Q: How does an antibody hold a surface that mixes acidic and basic side chains with tryptophans and prolines? That is the problem posed by this site on a DUF427 domain-containing protein.

The target is: MTRQCLDKDIKIRPAKGRVHVMFDDAEIGSSLNALELDEPGAPLRIYLPREDVREDVLERSETRTTCPYKGEAHYYTLKTLTADGPDQVWYYPDPCPLVEPIRDHLAFWGDKIEYRYSEV

The starting Fv is: VH: QVQLQQSGPRLVRPSQTLSLTCAISGDSVSSKLSAWSWIRQSPSRGLEWLGRTYFQSSVKNKYAVSVESRITVNPDTSRNQFTLQLNSVTPEDTALYYCAREFYRGDWPTEFDYWGQGTLVTVSS VL: QSALTQPASVSGSPGQSITISCTGTSSDVAVSIYLHWYQQHPDKAPKVLLYELSKRPSGVSSRFSGSKSGNTASLTISGLQAEDQADYHCQSLDSNYNAVFGGGTKLTVL

Computed backbone of the complex, before any changes:
Amino acid sequence: MTRQCLDKDIKIRPAKGRVHVMFDDAEIGSSLNALELDEPGAPLRIYLPREDVREDVLERSETRTTCPYKGEAHYYTLKTLTADGPDQVWYYPDPCPLVEPIRDHLAFWGDKIEYRYSEV
Amino acid sequence: QVQLQQSGPRLVRPSQTLSLTCAISGDSVSSKLSAWSWIRQSPSRGLEWLGRTYFQSSVKNKYAVSVESRITVNPDTSRNQFTLQLNSVTPEDTALYYCAREFYRGDWPTEFDYWGQGTLVTVSS
Amino acid sequence: QSALTQPASVSGSPGQSITISCTGTSSDVAVSIYLHWYQQHPDKAPKVLLYELSKRPSGVSSRFSGSKSGNTASLTISGLQAEDQADYHCQSLDSNYNAVFGGGTKLTVL
């Protein structure tokens, strides 16, 4: 294992309320336990526990990327009846220590991805 | 194919605002997968990144510290373009200005894979 | 000052191999997967030559290769040809994802 984990002032905090993840106007996940990951210089990311995301819309991708602060990211392609979203879901199966809380969580980004919030 | 076409004036007086436009074809300025940057090049400083704009839930910007007090980068979704405004220019801002695309793969921007043709801007009286 | 240092110029004869270095001078700028190389011919925009240290885009000759050792990335051009005469730039990201370019290297083919 030759992975580096460099220090960075990354902050992880609970998202408030219930977070809904929409893809092409269909709900693909919903969680009361979503996390906000605030990484300096990057867009704010919302991570949902894997169990709170529809498994039937996730197709494994061979795409890998390596972040020196978070670890190696693995990807899914979103597949629904109405749309495909290549590599628009990622996760860190072995996250760097600074971001351990995002273990077993998925993040989403793409043109048809929307986050909606409801109060509890 | 993504193409970036630049336009704007080549001569700007000191203390005025430098304004450039970059028109995009083959991609959308509002794509959540892309970020749109301005980069300049001079003999004394080489290539210098100035800033980027991208969409999350709204327009987001990141600017180089050296120009952050003077720069604005704005997307225009109706015309599929983005602009650079650099206020209070001096002769030190004389450079060849490029627009360029970065792609976001997950959490960070990638290489600049498409560049505009370049616009030489001279700042002088 | 740029946090990525390149030699100002390098020269070589046709058929030779040459190496252009790019060294991080700050812990803020990683010589890592974030580091890319651009080739720039006169009066043209830069063009991606190698990305993520060593990956070649489609259409880039295998004569161009990249590596790193410690905090120094290297671009190696083997079998030097006249068309390789150009400026070469390295670029990475700082810890806030600001793009950082090296000072550039002018390659002269003798």
């Amino acid at each position: 294992m030759t992975r580096q984990c460099l220090d960075k002032d990354i902050k992880i905090r609970p998202a408030k309320g219930r977070v809904h993840v929409m893809f092409d106007d269909a709900e693909i996940g919903s969680s009361l336990n979503a996390l906000e990951l605030d990484e300096p210089g990057a867009p704010l990311r919302i991570y949902l526990p894997r169990e709170d995301v529809r498994e039937d819309v996730l197709e494994r991708s061979e795409t890998r990327t390596t972040c020196p602060y978070k670890g190696e990211a693995h990807y899914y392609t979103l597949k629904t009846l109405t749309a495909d979203g290549p590599d628009q879901v990622w996760y860190y199966p072995d996250p760097c220590p600074l971001v351990e809380p995002i273990r077993d969580h998925l993040a989403f980004w793409g043109d048809k991805i929307e986050y909606r919030y409801s109060e509890v | 194919q993504v193409q970036l076409q630049q336009s704007g004036p080549r001569l700007v007086r000191p203390s005025q605002t430098l304004s450039l436009t970059c028109a995009i074809s083959g991609d959308s300025v509002s794509s959540k997968l892309s970020a749109w940057s301005w980069i300049r090049q001079s003999p004394s400083r080489g290539l210098e990144w100035l800033g980027r704009t991208y969409f999350q839930s709204s327009v987001k910007n990141k600017y180089a510290v050296s120009v952050e007090s003077r720069i604005t980068v704005n997307p225009d979704t109706s015309r599929n373009q983005f602009t650079l405004q650099l206020n209070s220019v001096t002769p030190e801002d004389t450079a060849l200005y490029y627009c360029a695309r970065e792609f976001y793969r997950g959490d960070w921007p990638t290489e600049f894979d498409y560049w505009g043709q370049g616009t030489l801007v001279t700042v002088s009286s | 000052q740029s946090a990525l240092t390149q030699p100002a110029s390098v020269s070589g004869s046709p058929g030779q191999s040459i190496t252009i270095s790019c060294t991080g001078t700050s812990s803020d700028v990683a010589v890592s997967i974030y580091l890319h190389w651009y080739q720039q011919h006169p009066d043209k925009a830069p063009k991606v030559l190698l990305y993520e240290l060593s990956k070649r885009p489609s259409g880039v000759s295998s004569r161009f290769s990249g590596s790193k050792s410690g905090n120094t990335a290297s671009l190696t051009i083997s079998g030097l040809q006249a068309e390789d005469q150009a400026d070469y730039h390295c670029q990475s990201l700082d810890s806030n994802y600001n793009a950082v370019f090296g000072g550039g290297t002018k390659l002269t083919v003798l």

A: It has to cover the nonpolar patches while satisfying the charges around them. All structures and binding outcomes here are computed rather than measured. H: and L: mark the binder's heavy and light chains, target residues have no prefix, and numbering is sequential along each chain.

Q: What does the first step, H:K32H, do to binding?

A: Neutral, by prediction. In CDR-H1, H:Lys32 lies against Trp109, Gly110 and Asp111. Its backbone hydrogen-bonds to Trp109 and Asp111, and its side chain to the Ile113 backbone. Histidine keeps only the Trp109 packing, while H:Asp107 gains a hydrogen bond to Tyr47, which may compensate. The start remains the current lead.

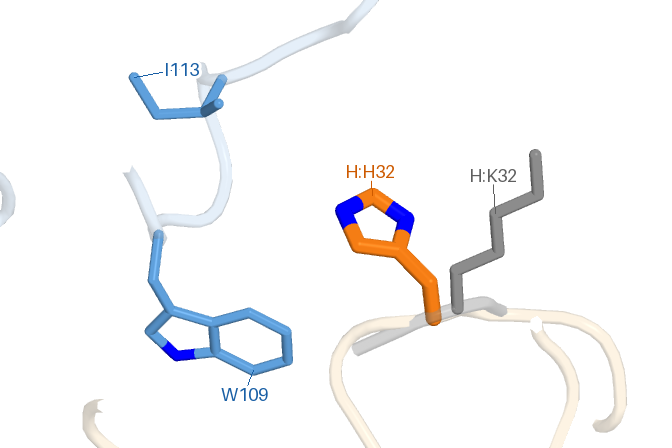
H:K32H beside Trp109 and Ile113, with the old binder laid onto the new pose, the old side chain gray, the new one orange and target residues blue. Each close-up shows one of several predicted models, with close polar atoms joined by dashes; only those that persist from model to model count as bonds in the text.

Q: Does H:K32R strengthen the hold?

A: No, predicted binding stays roughly where it is. Arginine keeps the positive charge, both backbone hydrogen bonds and the Trp109 contact, which apparently suffices without the Ile113 bond. Lysine stays.

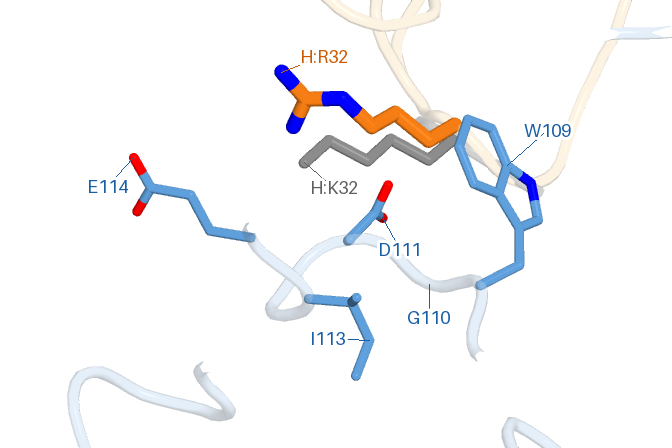
H:K32R among Trp109, Gly110, Asp111 and Ile113.

Q: Could H:Q56D cost the binder some grip?

A: No, the modelled grip tightens greatly, and this becomes the current lead. In CDR-H2, H:Gln56 touches Pro43 and Trp109 and hydrogen-bonds to the Leu44 backbone. Aspartate keeps just Pro43, so the contacts don't explain the gain. Its negative charge may suit nearby Arg45.

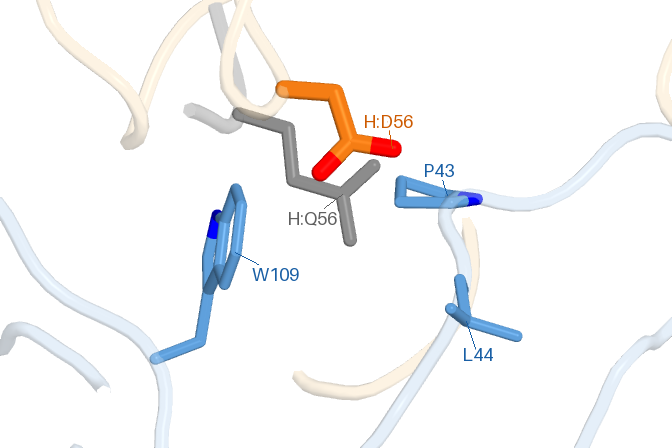
H:Q56D with Pro43, Leu44 and Trp109.

Q: Does H:K32N with L:I33L give the target a stronger partner?

A: No, a weaker one is predicted. H:Asn32 bonds to the Gly110 and Asp111 backbones instead of Ile113, and H:Ser31 loses its hydrogen bond to Asp111. In CDR-L1, L:Leu33 rests on Thr66, which isoleucine only grazes. Removing a positive charge near Asp111 may hurt, but the two edits aren't separated.

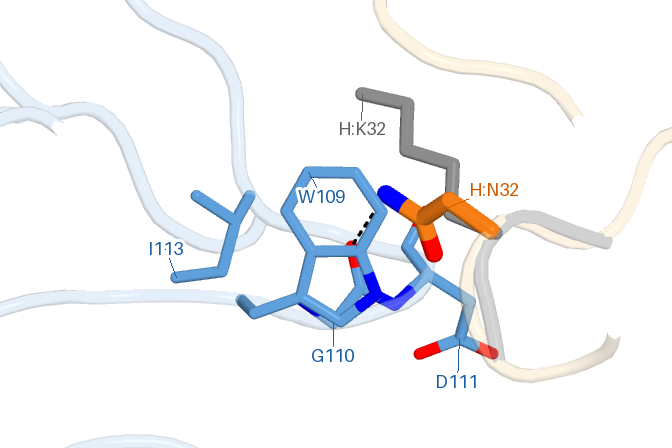
H:K32N near Trp109, Gly110, Asp111 and Ile113.

Q: Is the variant with L:Y34A and L:S95D worse than the current lead?

A: No, they're computed to be comparable, and neither edit is kept. Alanine gives up the contact of L:Tyr34 with Pro68. In CDR-L3, L:Asp95 retains serine's backbone bond to Lys8 and adds packing against Tyr69. Heavy-chain contacts also shift, so gains and losses may cancel.

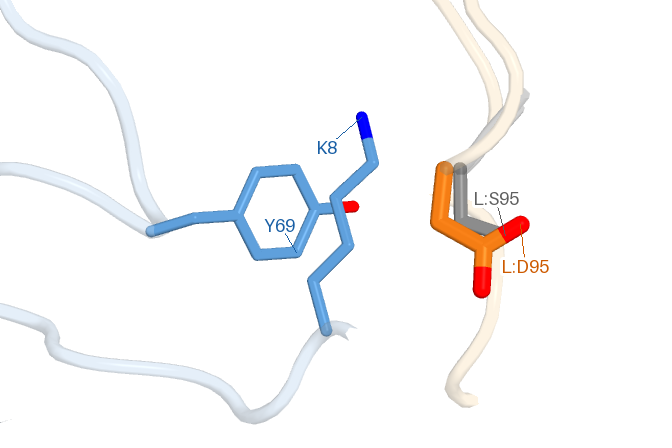
L:S95D with Lys8 and Tyr69.

Q: What's the effect of H:S31M?

A: Negative, in the prediction. The H:Ser31 hydroxyl hydrogen-bonds to Asp111, whereas methionine merely leans on it, and H:Lys32 loses its backbone bond there too. A nonpolar side chain probably leaves that carboxylate poorly satisfied.

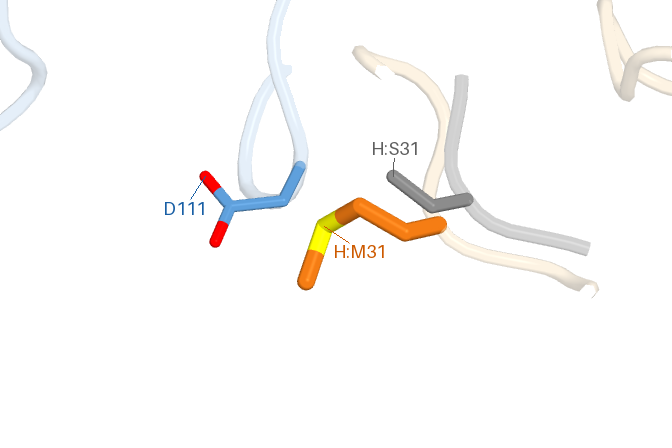
H:S31M beside Asp111.

Q: Does H:D56R strengthen binding?

A: No, predicted binding gets far weaker. H:Asp56 sits against Pro43, but the arginine variant can't be placed reliably, so its contacts are unknown. Repulsion from Arg45 would fit the order here: aspartate first, with glutamine and arginine both far behind.

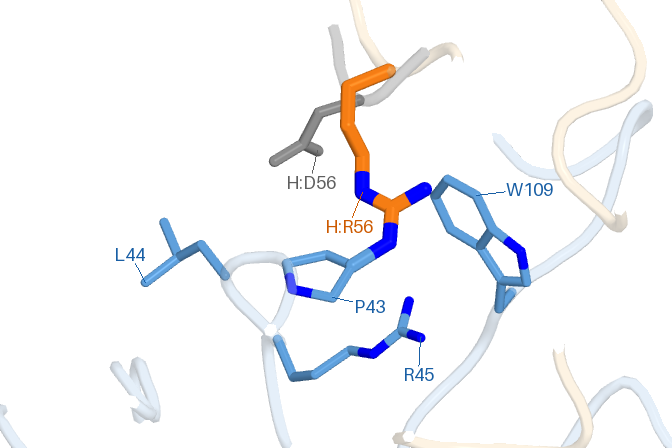
H:D56R with Pro43, Leu44, Arg45 and Trp109.

Q: Could H:K32M plus L:Y34W loosen the grip?

A: Yes, the computed grip loosens sharply. H:Met32 still touches Trp109 but has neither lysine's charge nor its hydrogen bonds. L:Trp34 loses tyrosine's Pro68 contact and only brushes Thr66. Either edit, or both, could be responsible.

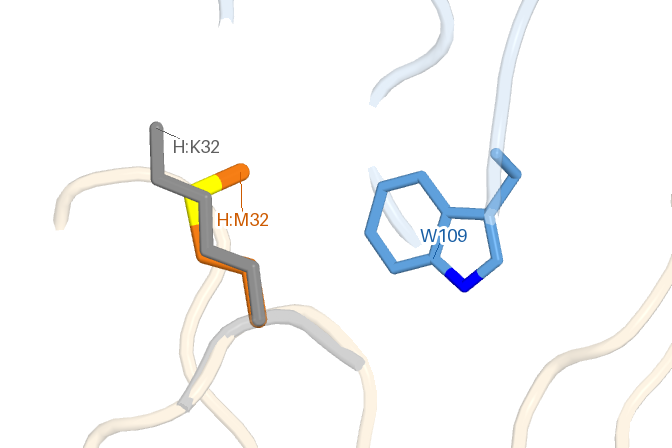
H:K32M beside Trp109, with the old binder laid onto the new pose.

Q: Does H:K32F alone make a stronger partner?

A: No, a much weaker one is expected. Of lysine's contacts only the Trp109 packing survives, and H:Ser31 lets go of Asp111. New contacts, H:Tyr104 with Trp109 and L:Ser95 with Tyr69, don't make up for it. Histidine sheds the same position 32 bonds harmlessly, though in the starting design, so polarity may matter more than any one of them.

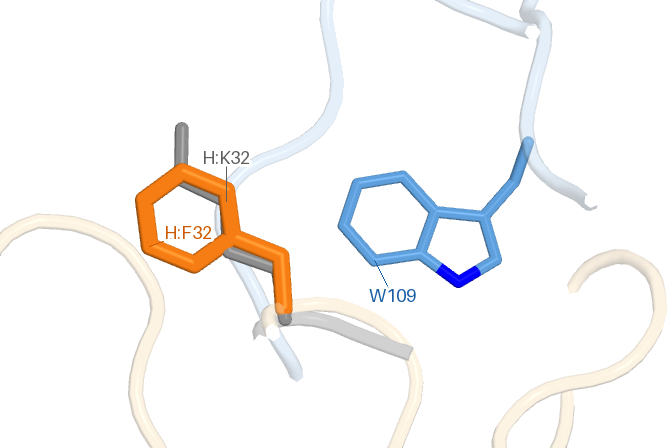
H:K32F beside Trp109, with the old binder superimposed on the new pose.

Q: Is the variant with H:S58G and H:W108T worse at binding?

A: No, it's predicted to be better, and it becomes the current lead. Neither serine nor glycine at H:58 makes a lasting target contact. In CDR-H3, H:Trp108 lies on Thr65 and Cys67, while the smaller threonine both touches and hydrogen-bonds to Thr65. This step alone can't divide the credit.

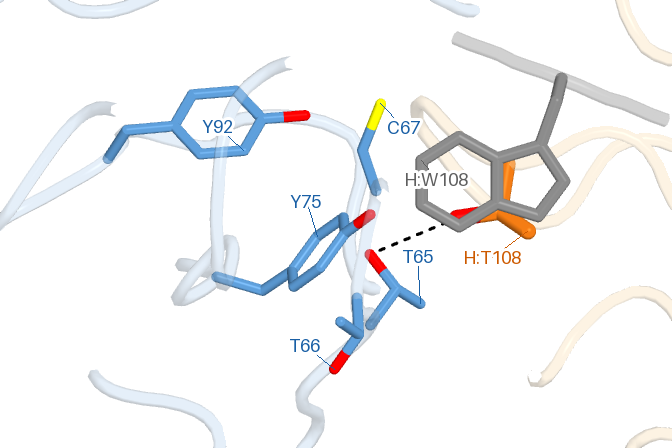
H:W108T among Thr65, Thr66, Cys67, Tyr75 and Tyr92.

Q: What does the reversal H:T108W do?

A: Negative, as modelled. Tryptophan touches Thr65 without the hydrogen bond, and H:Asp107 now sits near the like charge of Glu39. Because H:Gly58 is unchanged, threonine itself earns its place.

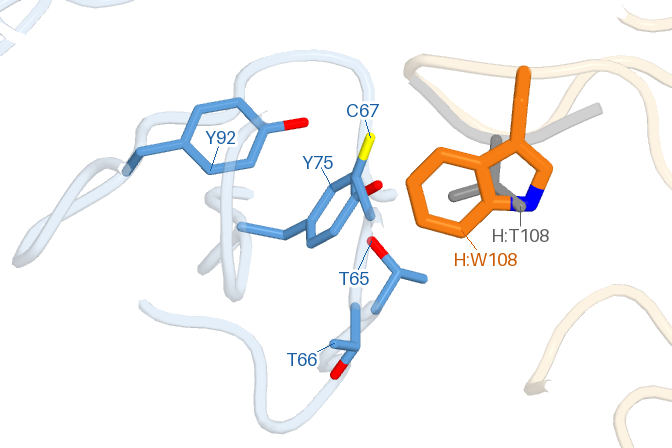
H:T108W among Thr65, Thr66, Cys67, Tyr75 and Tyr92.

Q: Do H:T108H and L:Y34F together strengthen the hold?

A: No, predicted binding is about level, so the current lead stands. L:Phe34 covers Pro68 as tyrosine does. H:His108 touches Thr65 without threonine's hydrogen bond, while the H:Arg105 backbone gains one to Tyr75. The Thr65 bond thus looks replaceable, and tryptophan's drawback may be partly its bulk.

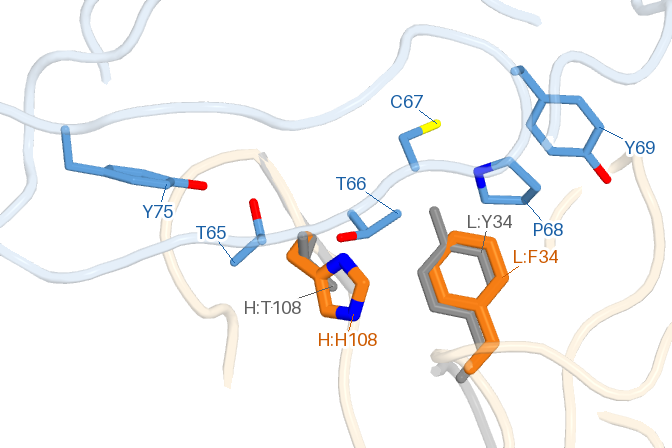
H:T108H and L:Y34F with Thr65, Cys67, Pro68 and Tyr75.

Q: Could H:G106M cost some grip?

A: Yes, the modelled grip loosens. H:Gly106 only skims the target, whereas methionine packs against Tyr75 and Trp90 and makes a backbone bond to Arg45. However, the Arg45 salt bridge moves from H:Asp107 to H:Asp56, and hydrogen bonds vanish from H:Ser31 to Asp111 and from H:Asp56 to the Leu44 backbone, both present in the current lead. The added bulk seems to disturb the polar network.

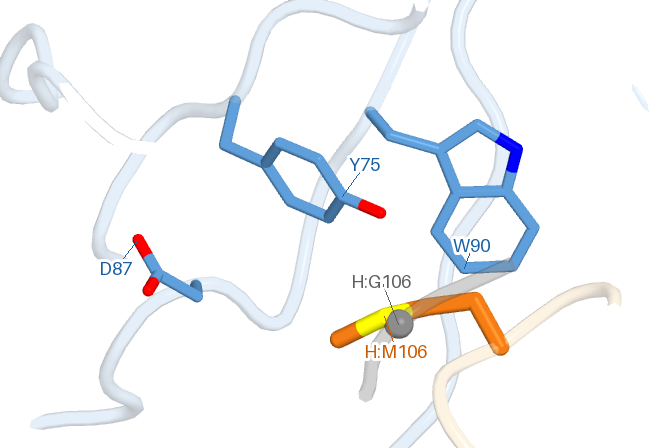
H:G106M with Tyr75, Asp87 and Trp90.

Q: Does H:R105L give the target a stronger partner?

A: No, an equivalent one by prediction, so arginine stays. H:Arg105 hardly reaches Thr65 and Tyr75. Leucine settles on Thr63 and Thr65, and its backbone bonds to Tyr75. Perhaps offsetting this, H:Tyr54 leaves Pro43 and H:Asp56 loses its Leu44 bond.

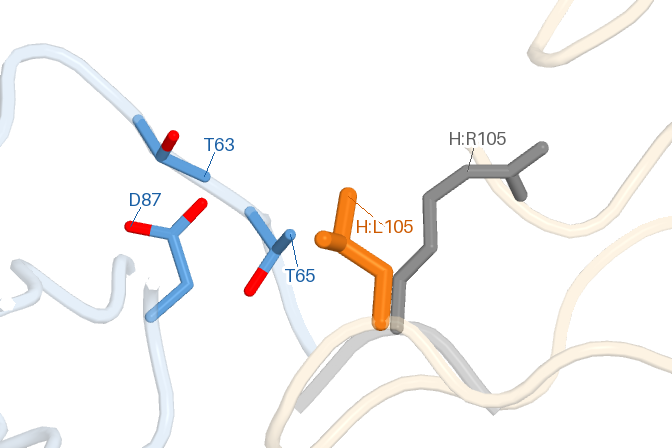
H:R105L near Thr63, Thr65 and Asp87.

Q: Is the L:I33E variant worse than the current lead?

A: No, it's computed to be better, and the edit is kept. Glutamate packs against Thr66, which isoleucine scarcely meets. L:Ser32 gains contact with Pro68, L:Tyr34 with Cys67, and the H:Arg105 backbone bonds to Tyr75, although the same Pro43 and Leu44 contacts go as in the previous step. Glutamate forms no salt bridge, so the benefit may come from better seating of CDR-L1.

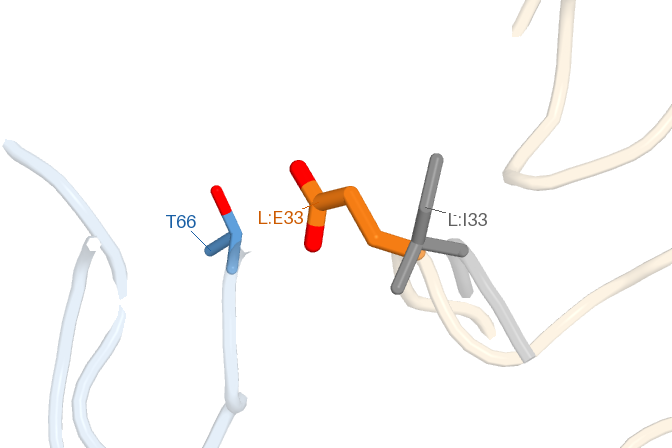
L:I33E beside Thr66.

Q: Which design comes out best overall?

A: The one carrying H:Q56D, H:S58G, H:W108T and L:I33E. It is predicted to bind far better than the start, with a confidently modelled interface.

Its sequence is: VH: QVQLQQSGPRLVRPSQTLSLTCAISGDSVSSKLSAWSWIRQSPSRGLEWLGRTYFDSGVKNKYAVSVESRITVNPDTSRNQFTLQLNSVTPEDTALYYCAREFYRGDTPTEFDYWGQGTLVTVSS VL: QSALTQPASVSGSPGQSITISCTGTSSDVAVSEYLHWYQQHPDKAPKVLLYELSKRPSGVSSRFSGSKSGNTASLTISGLQAEDQADYHCQSLDSNYNAVFGGGTKLTVL

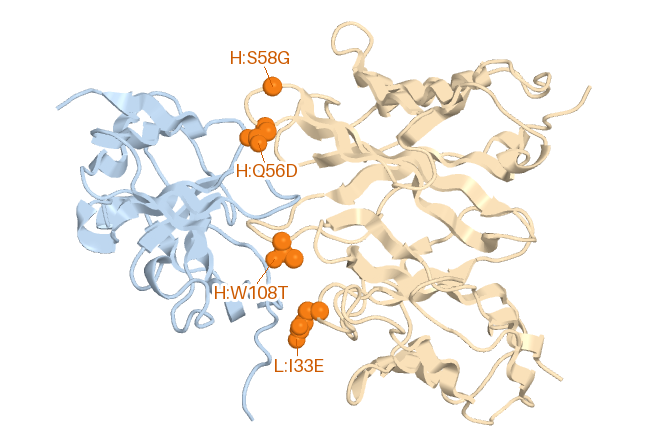
The final complex, with the target pale blue, the binder pale orange and side chains that differ from the start as orange spheres.

Q: What does this target want from a binder?

A: The predictions favor aspartate at H:56, against Pro43 and Trp109, and polar residues facing Asp111: serine at H:31 and lysine, or possibly arginine or histidine, at H:32. In CDR-H3 they favor glycine at H:106 and a compact polar residue such as threonine at H:108. Between them, H:Asp107 forms salt bridges with Arg45 and Lys70. On the light chain they favor glutamate at L:33 against Thr66, while L:Tyr34 covers Cys67 and Pro68. L:Tyr97 hydrogen-bonds to Glu39, although, like H:Asp107, it is never varied.

They disfavor arginine at H:56, nonpolar replacements at H:31 and H:32, methionine at H:106 and tryptophan at H:108. Extra packing is not expected to help when it costs the polar contacts around Asp111 and Arg45.